A nanobody against ribonuclease VapC

The surface our binder covers on ribonuclease VapC, from Alphaproteobacteria, is mostly helical, mixing hydrophobic side chains with charged and polar ones. The binder is a nanobody, and each chain is numbered sequentially. All structures and outcomes here come from a computational model, so they are plausible but untested predictions.

Here is the target: MIVLDTSAMVAIVQREPEAEAFSDMVARAGALAVSALILFETRTVIGKGRTPPRLSEFEVWFVGISAKVFPFDAAMADAAYAAYSRYGKGVHPRARLNICDCAAYALAKSLDAPLLFKGADFRHTDVTAAI

And here is the starting nanobody, our initial lead: QVQLQESGGGLVQPGGSLRLSCAASGRISGKNALSWFRQAPGKEREFVAVANLDRDYTFYADSVQGRFTVSRDDAKNTVYLQMNSLKPEDTAVYYCAINVHSPGRLMYLYWGQGTQVTVSA

The two are predicted to dock like this:
């Protein structure tokens, strides 16, 4: 089981330098999980673009990876806020997680699963990195 | 390698229905989805619909939502596009494509040859 953050999905679809390594992890994973809030954030990031990749290219990719989308319910909101109180922007000097980051973190912790992400912020938390 | 063959195109009156088929042959490995695209003369190819081959999950372009439905027959290794309430604007060559993820590769699409759909009085 690997949980996907927005930064990883965007890197794959936008073909950033990490795309090959991240795509390999996604292809090898036995199961993939995504918070519904992260799916929403990813759609907004890609949908703001006026050039490729288009939102339809993300949707084709996302349907193909067979990820389970987890609802962002009250229990997840409680877990995400607990994460924000420890690692949130303005609370933690290096982690600086935003609201959506906390949702990705909370899902990964609740599933006892590694998180696939790009960048440094999550590395300053106790989340298990997939890479 | 996967080969795709579309069929079921033809001439239909506005408001009519057609069912397109996309038969897949060859080996499919990894995570995958089958999508439908269309291209009208002088226009860019546009997305129509996508379905996961292993799960009951689909996504439709706004222009066809509620009128088109994707289904599949796993025994025949075939995906269908049911097109209802057809409009002249739906006239195009329809292509199926398969998106396959494999270790060590980025996303790849394998394309069919296309089938003509014409909606006119």
């Amino acid at each position: 089981m690997i949980v996907l953050d927005t930064s990883a999905m965007v890197a794959i679809v936008q073909r950033e330098p990490e795309a090959e390594a991240f795509s390999d992890m996604v292809a090898r994973a036995g199961a993939l999980a995504v918070s519904a809030l992260i799916l929403f954030e990813t759609r907004t990031v890609i949908g703001k673009g006026r050039t490729p990749p288009r939102l339809s290219e993300f949707e084709v990719w996302f349907v193909g990876i067979s990820a389970k989308v987890f609802p962002f319910d009250a229990a997840m909101a409680d877990a995400a806020y607990a994460a924000y109180s420890r690692y949130g922007k303005g609370v933690h000097p290096r982690a600086r997680l935003n609201i959506c980051d906390c949702a990705a973190y909370a899902l990964a912790k609740s599933l006892d699963a590694p998180l696939l992400f790009k960048g440094a912020d999550f590395r300053h938390t106790d989340v298990t990195a997939a890479i | 390698q996967v080969q795709l063959q579309e069929s079921g195109g033809g001439l239909v009156q506005p408001g009519g229905s057609l069912r397109l088929s996309c038969a897949a042959s060859g080996r499919i490995s990894g995570k995958n989805a089958l999508s439908w695209f269309r291209q009208a003369p002088g226009k860019e190819r546009e997305f129509v619909a996508v379905a996961n081959l292993d799960r009951d999950y689909t996504f439709y372009a706004d222009s066809v939502q509620g009128r088109f439905t994707v289904s599949r027959d796993d025994a025949k290794n075939t995906v269908y596009l049911q097109m209802n309430s057809l409009k002249p604007e739906d006239t195009a060559v329809y292509y199926c494509a398969i998106n396959v993820h494999s270790p060590g590769r980025l996303m790849y699409l394998y394309w069919g040859q296309g089938t003509q759909v014409t909606v006119s009085a």

Each design makes one or two swaps in the current lead, always on the binder.

1. Relative to the current lead, P103→E in CDR3 seems to disfavor complex formation. The proline rests against target A27 and R28, whereas glutamate finds no lasting partner, even in that arginine. The hydrogen bond from binder G104 to target D24 also goes, suggesting that proline helps shape the loop.

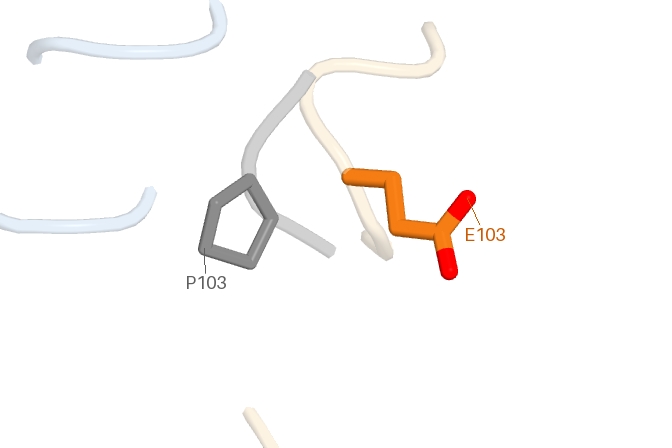
P103→E, with the old binder overlaid on the new pose: old side chain gray, new one orange, and target residues, blue elsewhere, too distant to draw. The close-ups each come from a single predicted structure, whose polar contacts are dashed; a bond that most other predictions lack is treated as absent in the text.

2. K31→F in CDR1 with H101→K in CDR3: predicted binding is down. The original lysine hydrogen-bonds to the backbone of target A29 and lies against L32 and I65; the histidine hydrogen-bonds to target W61 and touches I65. Neither replacement keeps a steady contact, and we cannot divide the blame.

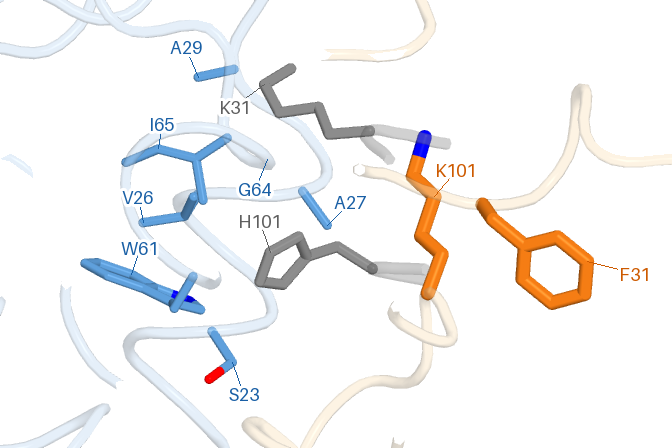
K31→F and H101→K near target A29, W61 and I65.

3. In the N99→L variant, the modelled interaction is preserved. Either side chain at this CDR3 position leans on target V60, so extra hydrophobicity apparently buys little. Binder R55 and Y57 pick up contacts, but we keep the current lead.

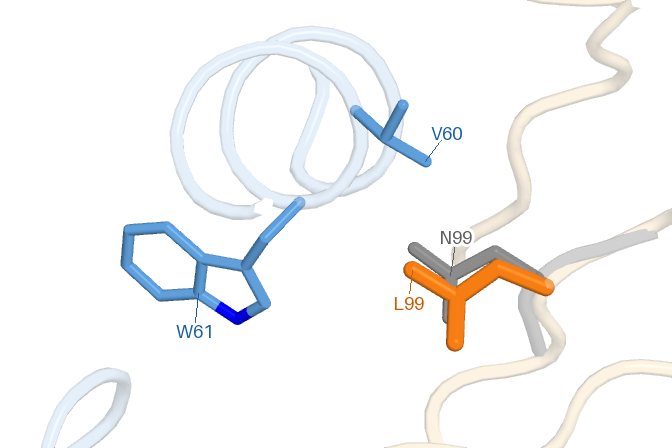
N99→L beside target V60 and W61.

4. With F59→N installed in CDR2, we expect a far inferior binder. The phenyl ring lies against target E59, and with asparagine the model cannot place the nanobody reliably. A small amide probably cannot replace that broad packing surface.

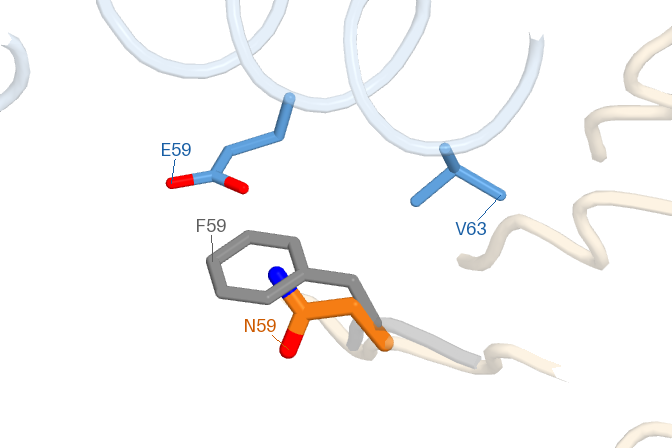
F59→N, overlaid on the earlier pose, near target E59 and V63.

5. Together, A33→F in CDR1 and L106→Y in CDR3 seem to strongly disfavor complex formation. The alanine sits against target V63 and the leucine against target A19. With both enlarged, no dependable pose emerges; either ring might be crowding the interface.

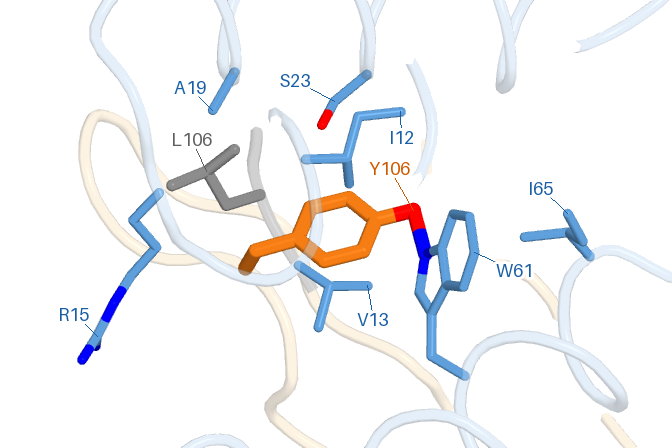
L106→Y among target I12, A19, S23 and W61.

6. V50→I with F59→G, both in CDR2: predicted binding is sharply down. The valine nestles against target V60 and V63, and the variant has no trustworthy pose. Losing the ring at binder position 59 could be enough, as in design 4, so we cannot judge isoleucine separately.

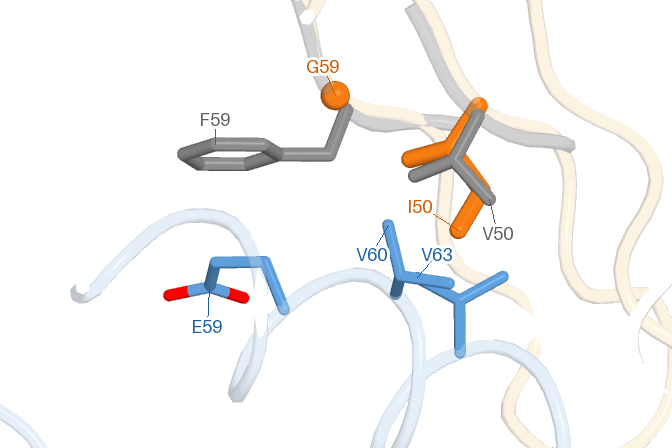
V50→I and F59→G, overlaid on the earlier pose, near target E59, V60 and V63.

7. In the variant with N32→T in CDR1 and L106→Y, the computed interaction is strengthened. Threonine gives up a backbone hydrogen bond to target G64, only grazing it. Tyrosine, though, spreads across target I12, A19 and S23, where leucine reached just A19, and binder H101 gains a hydrogen bond to the target S23 backbone. The wider coverage is a plausible cause, although neither swap is isolated, and it casts suspicion on A33→F in design 5. We carry both swaps forward as the current lead.

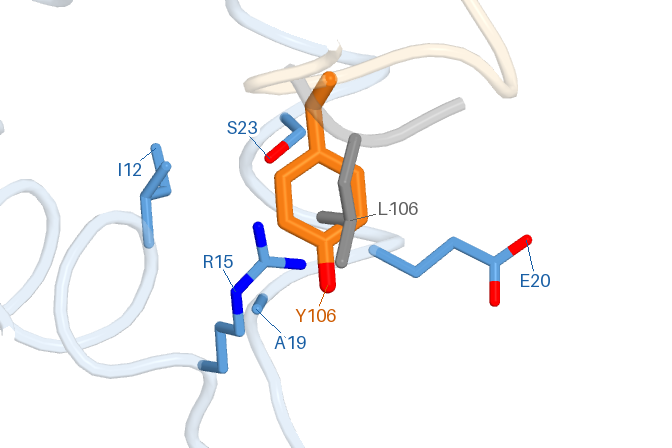
L106→Y beside target I12, A19 and S23.

8. With R105→P installed in CDR3, the model predicts an inferior binder. The arginine has no stable target contact, and proline merely brushes target A19, E20 and S23. Yet binder H101 loses its hold on target S23 and A27, so proline may be distorting the loop.

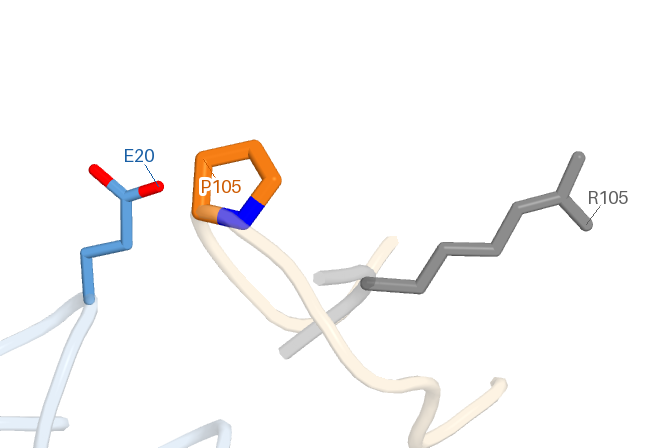
R105→P near target E20, with the old binder overlaid on the new pose.

9. Combining Y57→R in CDR2 with R105→P seems to strongly disfavor complex formation. Tyrosine's packing on target V63 gives way to an arginine hydrogen bond with the target A67 backbone. The proline now meets target E57, and binder H101 again loses target S23. The drop exceeds that for proline alone, suggesting that the new bond is a poor trade for the ring.

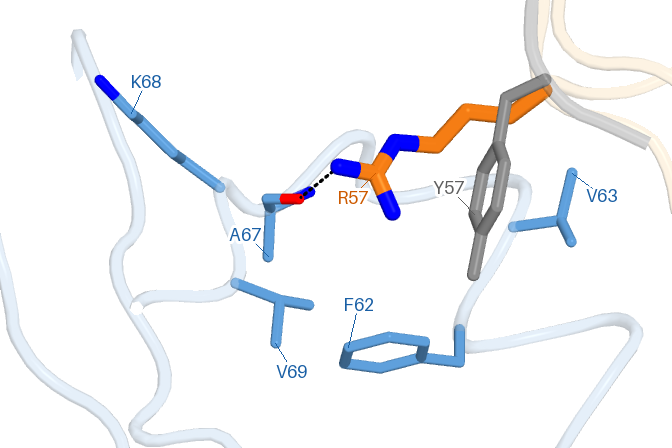
Y57→R near target V63, A67 and K68.

10. P103→G on the binder: predicted binding is down. Glycine loses the packing on target A27 and R28 and only skims D24, while binder H101 and Y106 also shed contacts. As with glutamate, we probably lose both proline's surface and its rigidity.

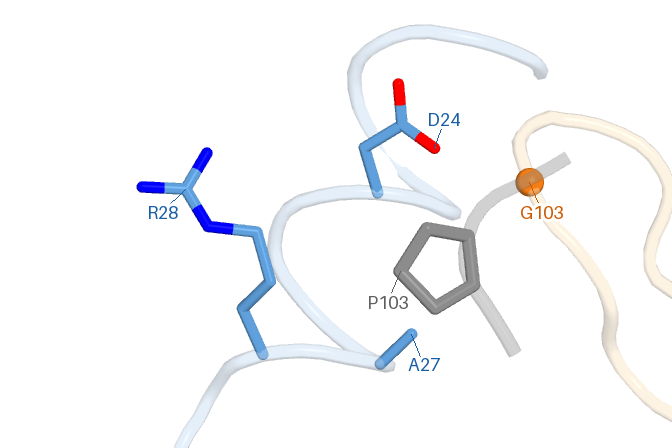
P103→G near target D24, A27 and R28.

11. In the D56→P variant, the modelled interaction is strengthened. Neither residue at this CDR2 position steadily touches the target, and binder R55 and M107 actually lose packing, so the contacts do not explain the gain. Perhaps proline steadies the loop. This becomes the current lead.

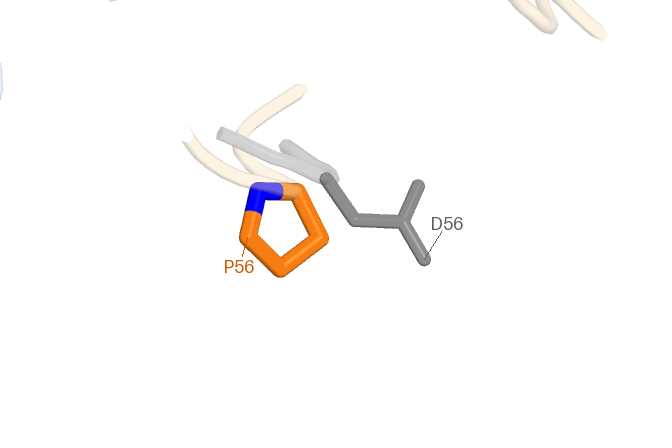
D56→P, with no target residue close enough to draw.

12. With V50→M and A51→V installed in CDR2, we expect a far inferior binder. The original valine fits against target V60 and V63, and the alanine just grazes V63. The model finds no convincing pose for the larger pair, perhaps for lack of room.

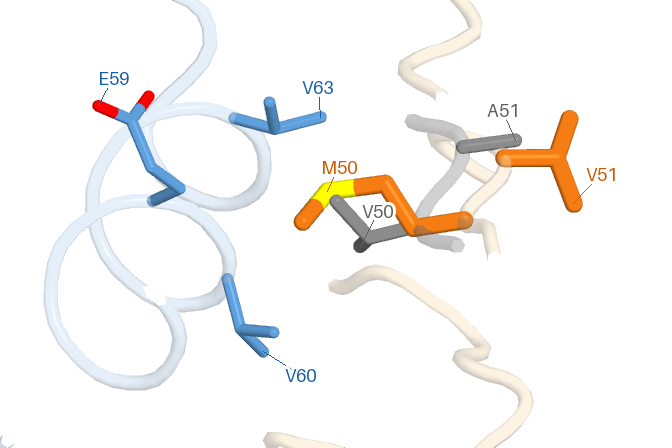
V50→M and A51→V near target E59, V60 and V63.

13. Relative to the current lead, T32→Y seems to disfavor complex formation. Where threonine hardly reaches target G64, tyrosine restores the backbone hydrogen bond, and binder Y57 gains one to the target A67 backbone. These contacts do not account for the decline: extra hydrogen bonds are no guarantee.

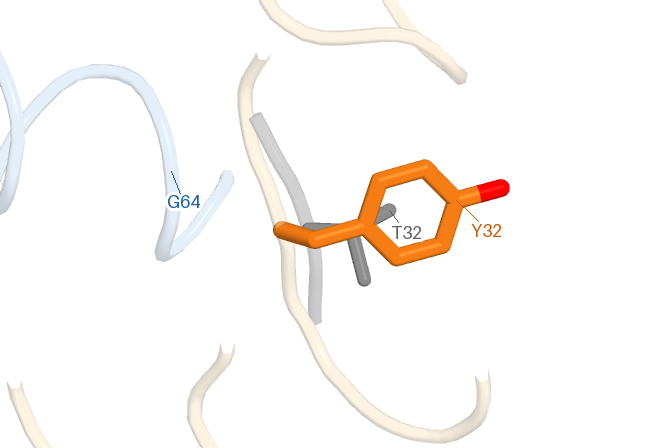
T32→Y beside target G64.

14. T32→H with Y57→R: predicted binding is down. Histidine also restores the bond to target G64. Arginine again bonds to the target A67 backbone, replacing tyrosine's packing, now on target S66, and binder N52 stops packing against target V63. Lost packing may matter, but the two swaps are not separated.

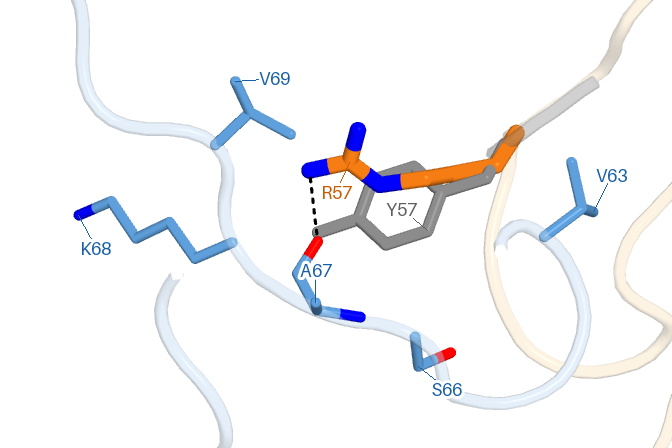
Y57→R near target V63, S66 and A67.

15. In the variant with F59→D and P103→G, the computed interaction is greatly weakened. Both swaps remove rings, one from target E59 and the other from target A27 and R28, and no reliable pose remains. Aspartate might also repel that glutamate.

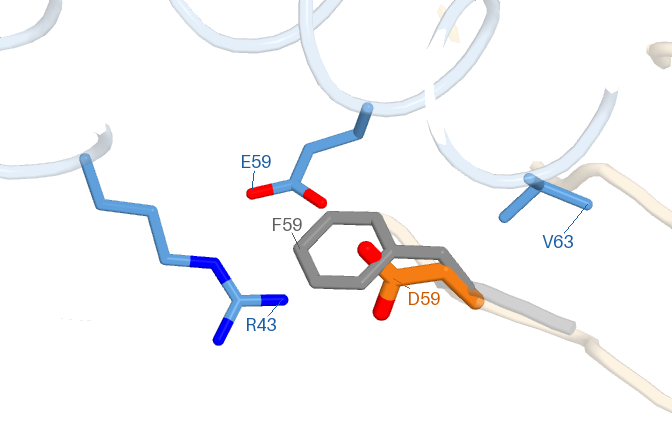
F59→D, overlaid on the earlier pose, near target R43, E59 and V63.

16. With V50→L and N99→E installed, the prediction is a far inferior binder. Both original residues border target V60, the asparagine only lightly, and the variant's placement is uncertain. Extra bulk or a charge beside this hydrophobic patch could be responsible.

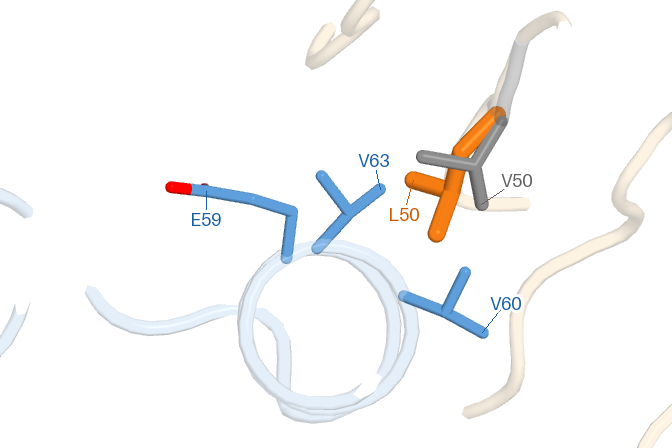
V50→L, overlaid on the earlier pose, near target E59, V60 and V63.

17. Together, A33→F and P103→Y seem to strongly disfavor complex formation. The alanine lies just within reach of target V60, V63 and G64, while the proline covers target A27 and R28. As in design 5, no credible pose emerges with phenylalanine, which hints at crowding, though losing proline probably costs something too.

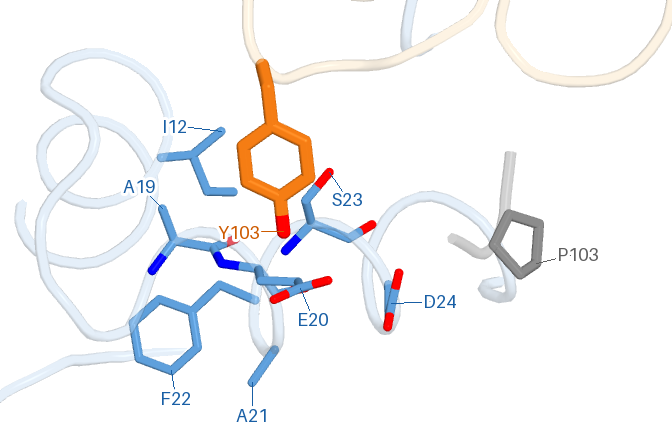
P103→Y, overlaid on the earlier pose, near target I12 and A19 through D24.

18. N52→V in CDR2 with G104→R in CDR3: predicted binding is sharply down. The asparagine hydrogen-bonds to target S66 and the V63 backbone, which a valine side chain cannot do. Glycine's backbone bonds to target D24, in a geometry that arginine may not tolerate. Without a settled pose, either explanation remains open.

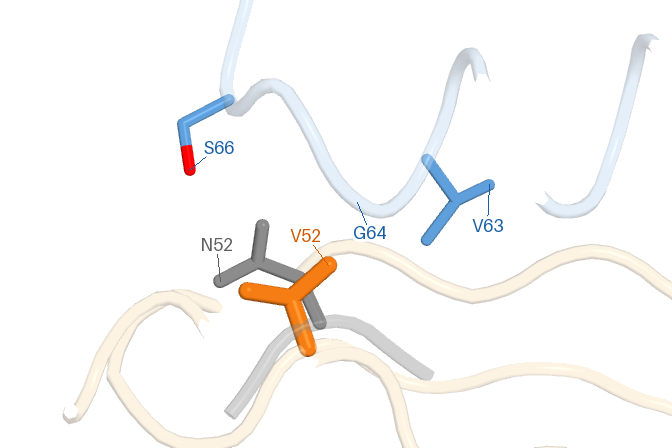
N52→V, overlaid on the earlier pose, near target V63, G64 and S66.

Our best is therefore design 11, carrying N32→T, D56→P and L106→Y. It is predicted to bind far better than the starting nanobody, with a confidently modelled interface.

Here is its sequence: QVQLQESGGGLVQPGGSLRLSCAASGRISGKTALSWFRQAPGKEREFVAVANLDRPYTFYADSVQGRFTVSRDDAKNTVYLQMNSLKPEDTAVYYCAINVHSPGRYMYLYWGQGTQVTVSA

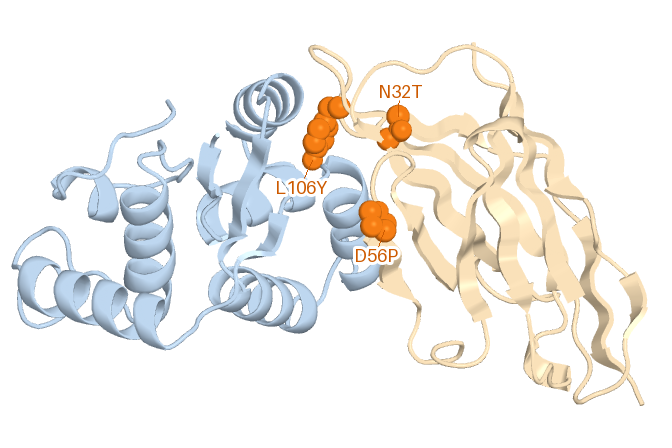
The final complex, with the target pale blue, the binder pale orange and the changed side chains as orange spheres.

So what does this target want? Along the helix bearing target E59, V60 and V63, the predictions favor aromatic rings at binder F47 and F59 and compact side chains at binder A33 and V50. Next to these, binder N52 supplies hydrogen bonds and Y57 packs against target S66. Binder K31 bonds to the target A29 backbone, M107 covers target W61, and framework E44 forms a salt bridge with target R54.

In CDR3, they favor binder P103 against target A27 and R28, G104 bonding to target D24, and the broad ring of Y106 against target I12, R15 and S23, with a hydrogen bond to the I12 backbone. They also favor binder T32 and P56, for reasons the contacts leave unclear.

They argue against removing the rings at binder positions 57, 59 and 103, against tyrosine at 32, and against proline at 105. Added bulk at binder 33 or 50 also looks risky, though we only see it alongside other swaps.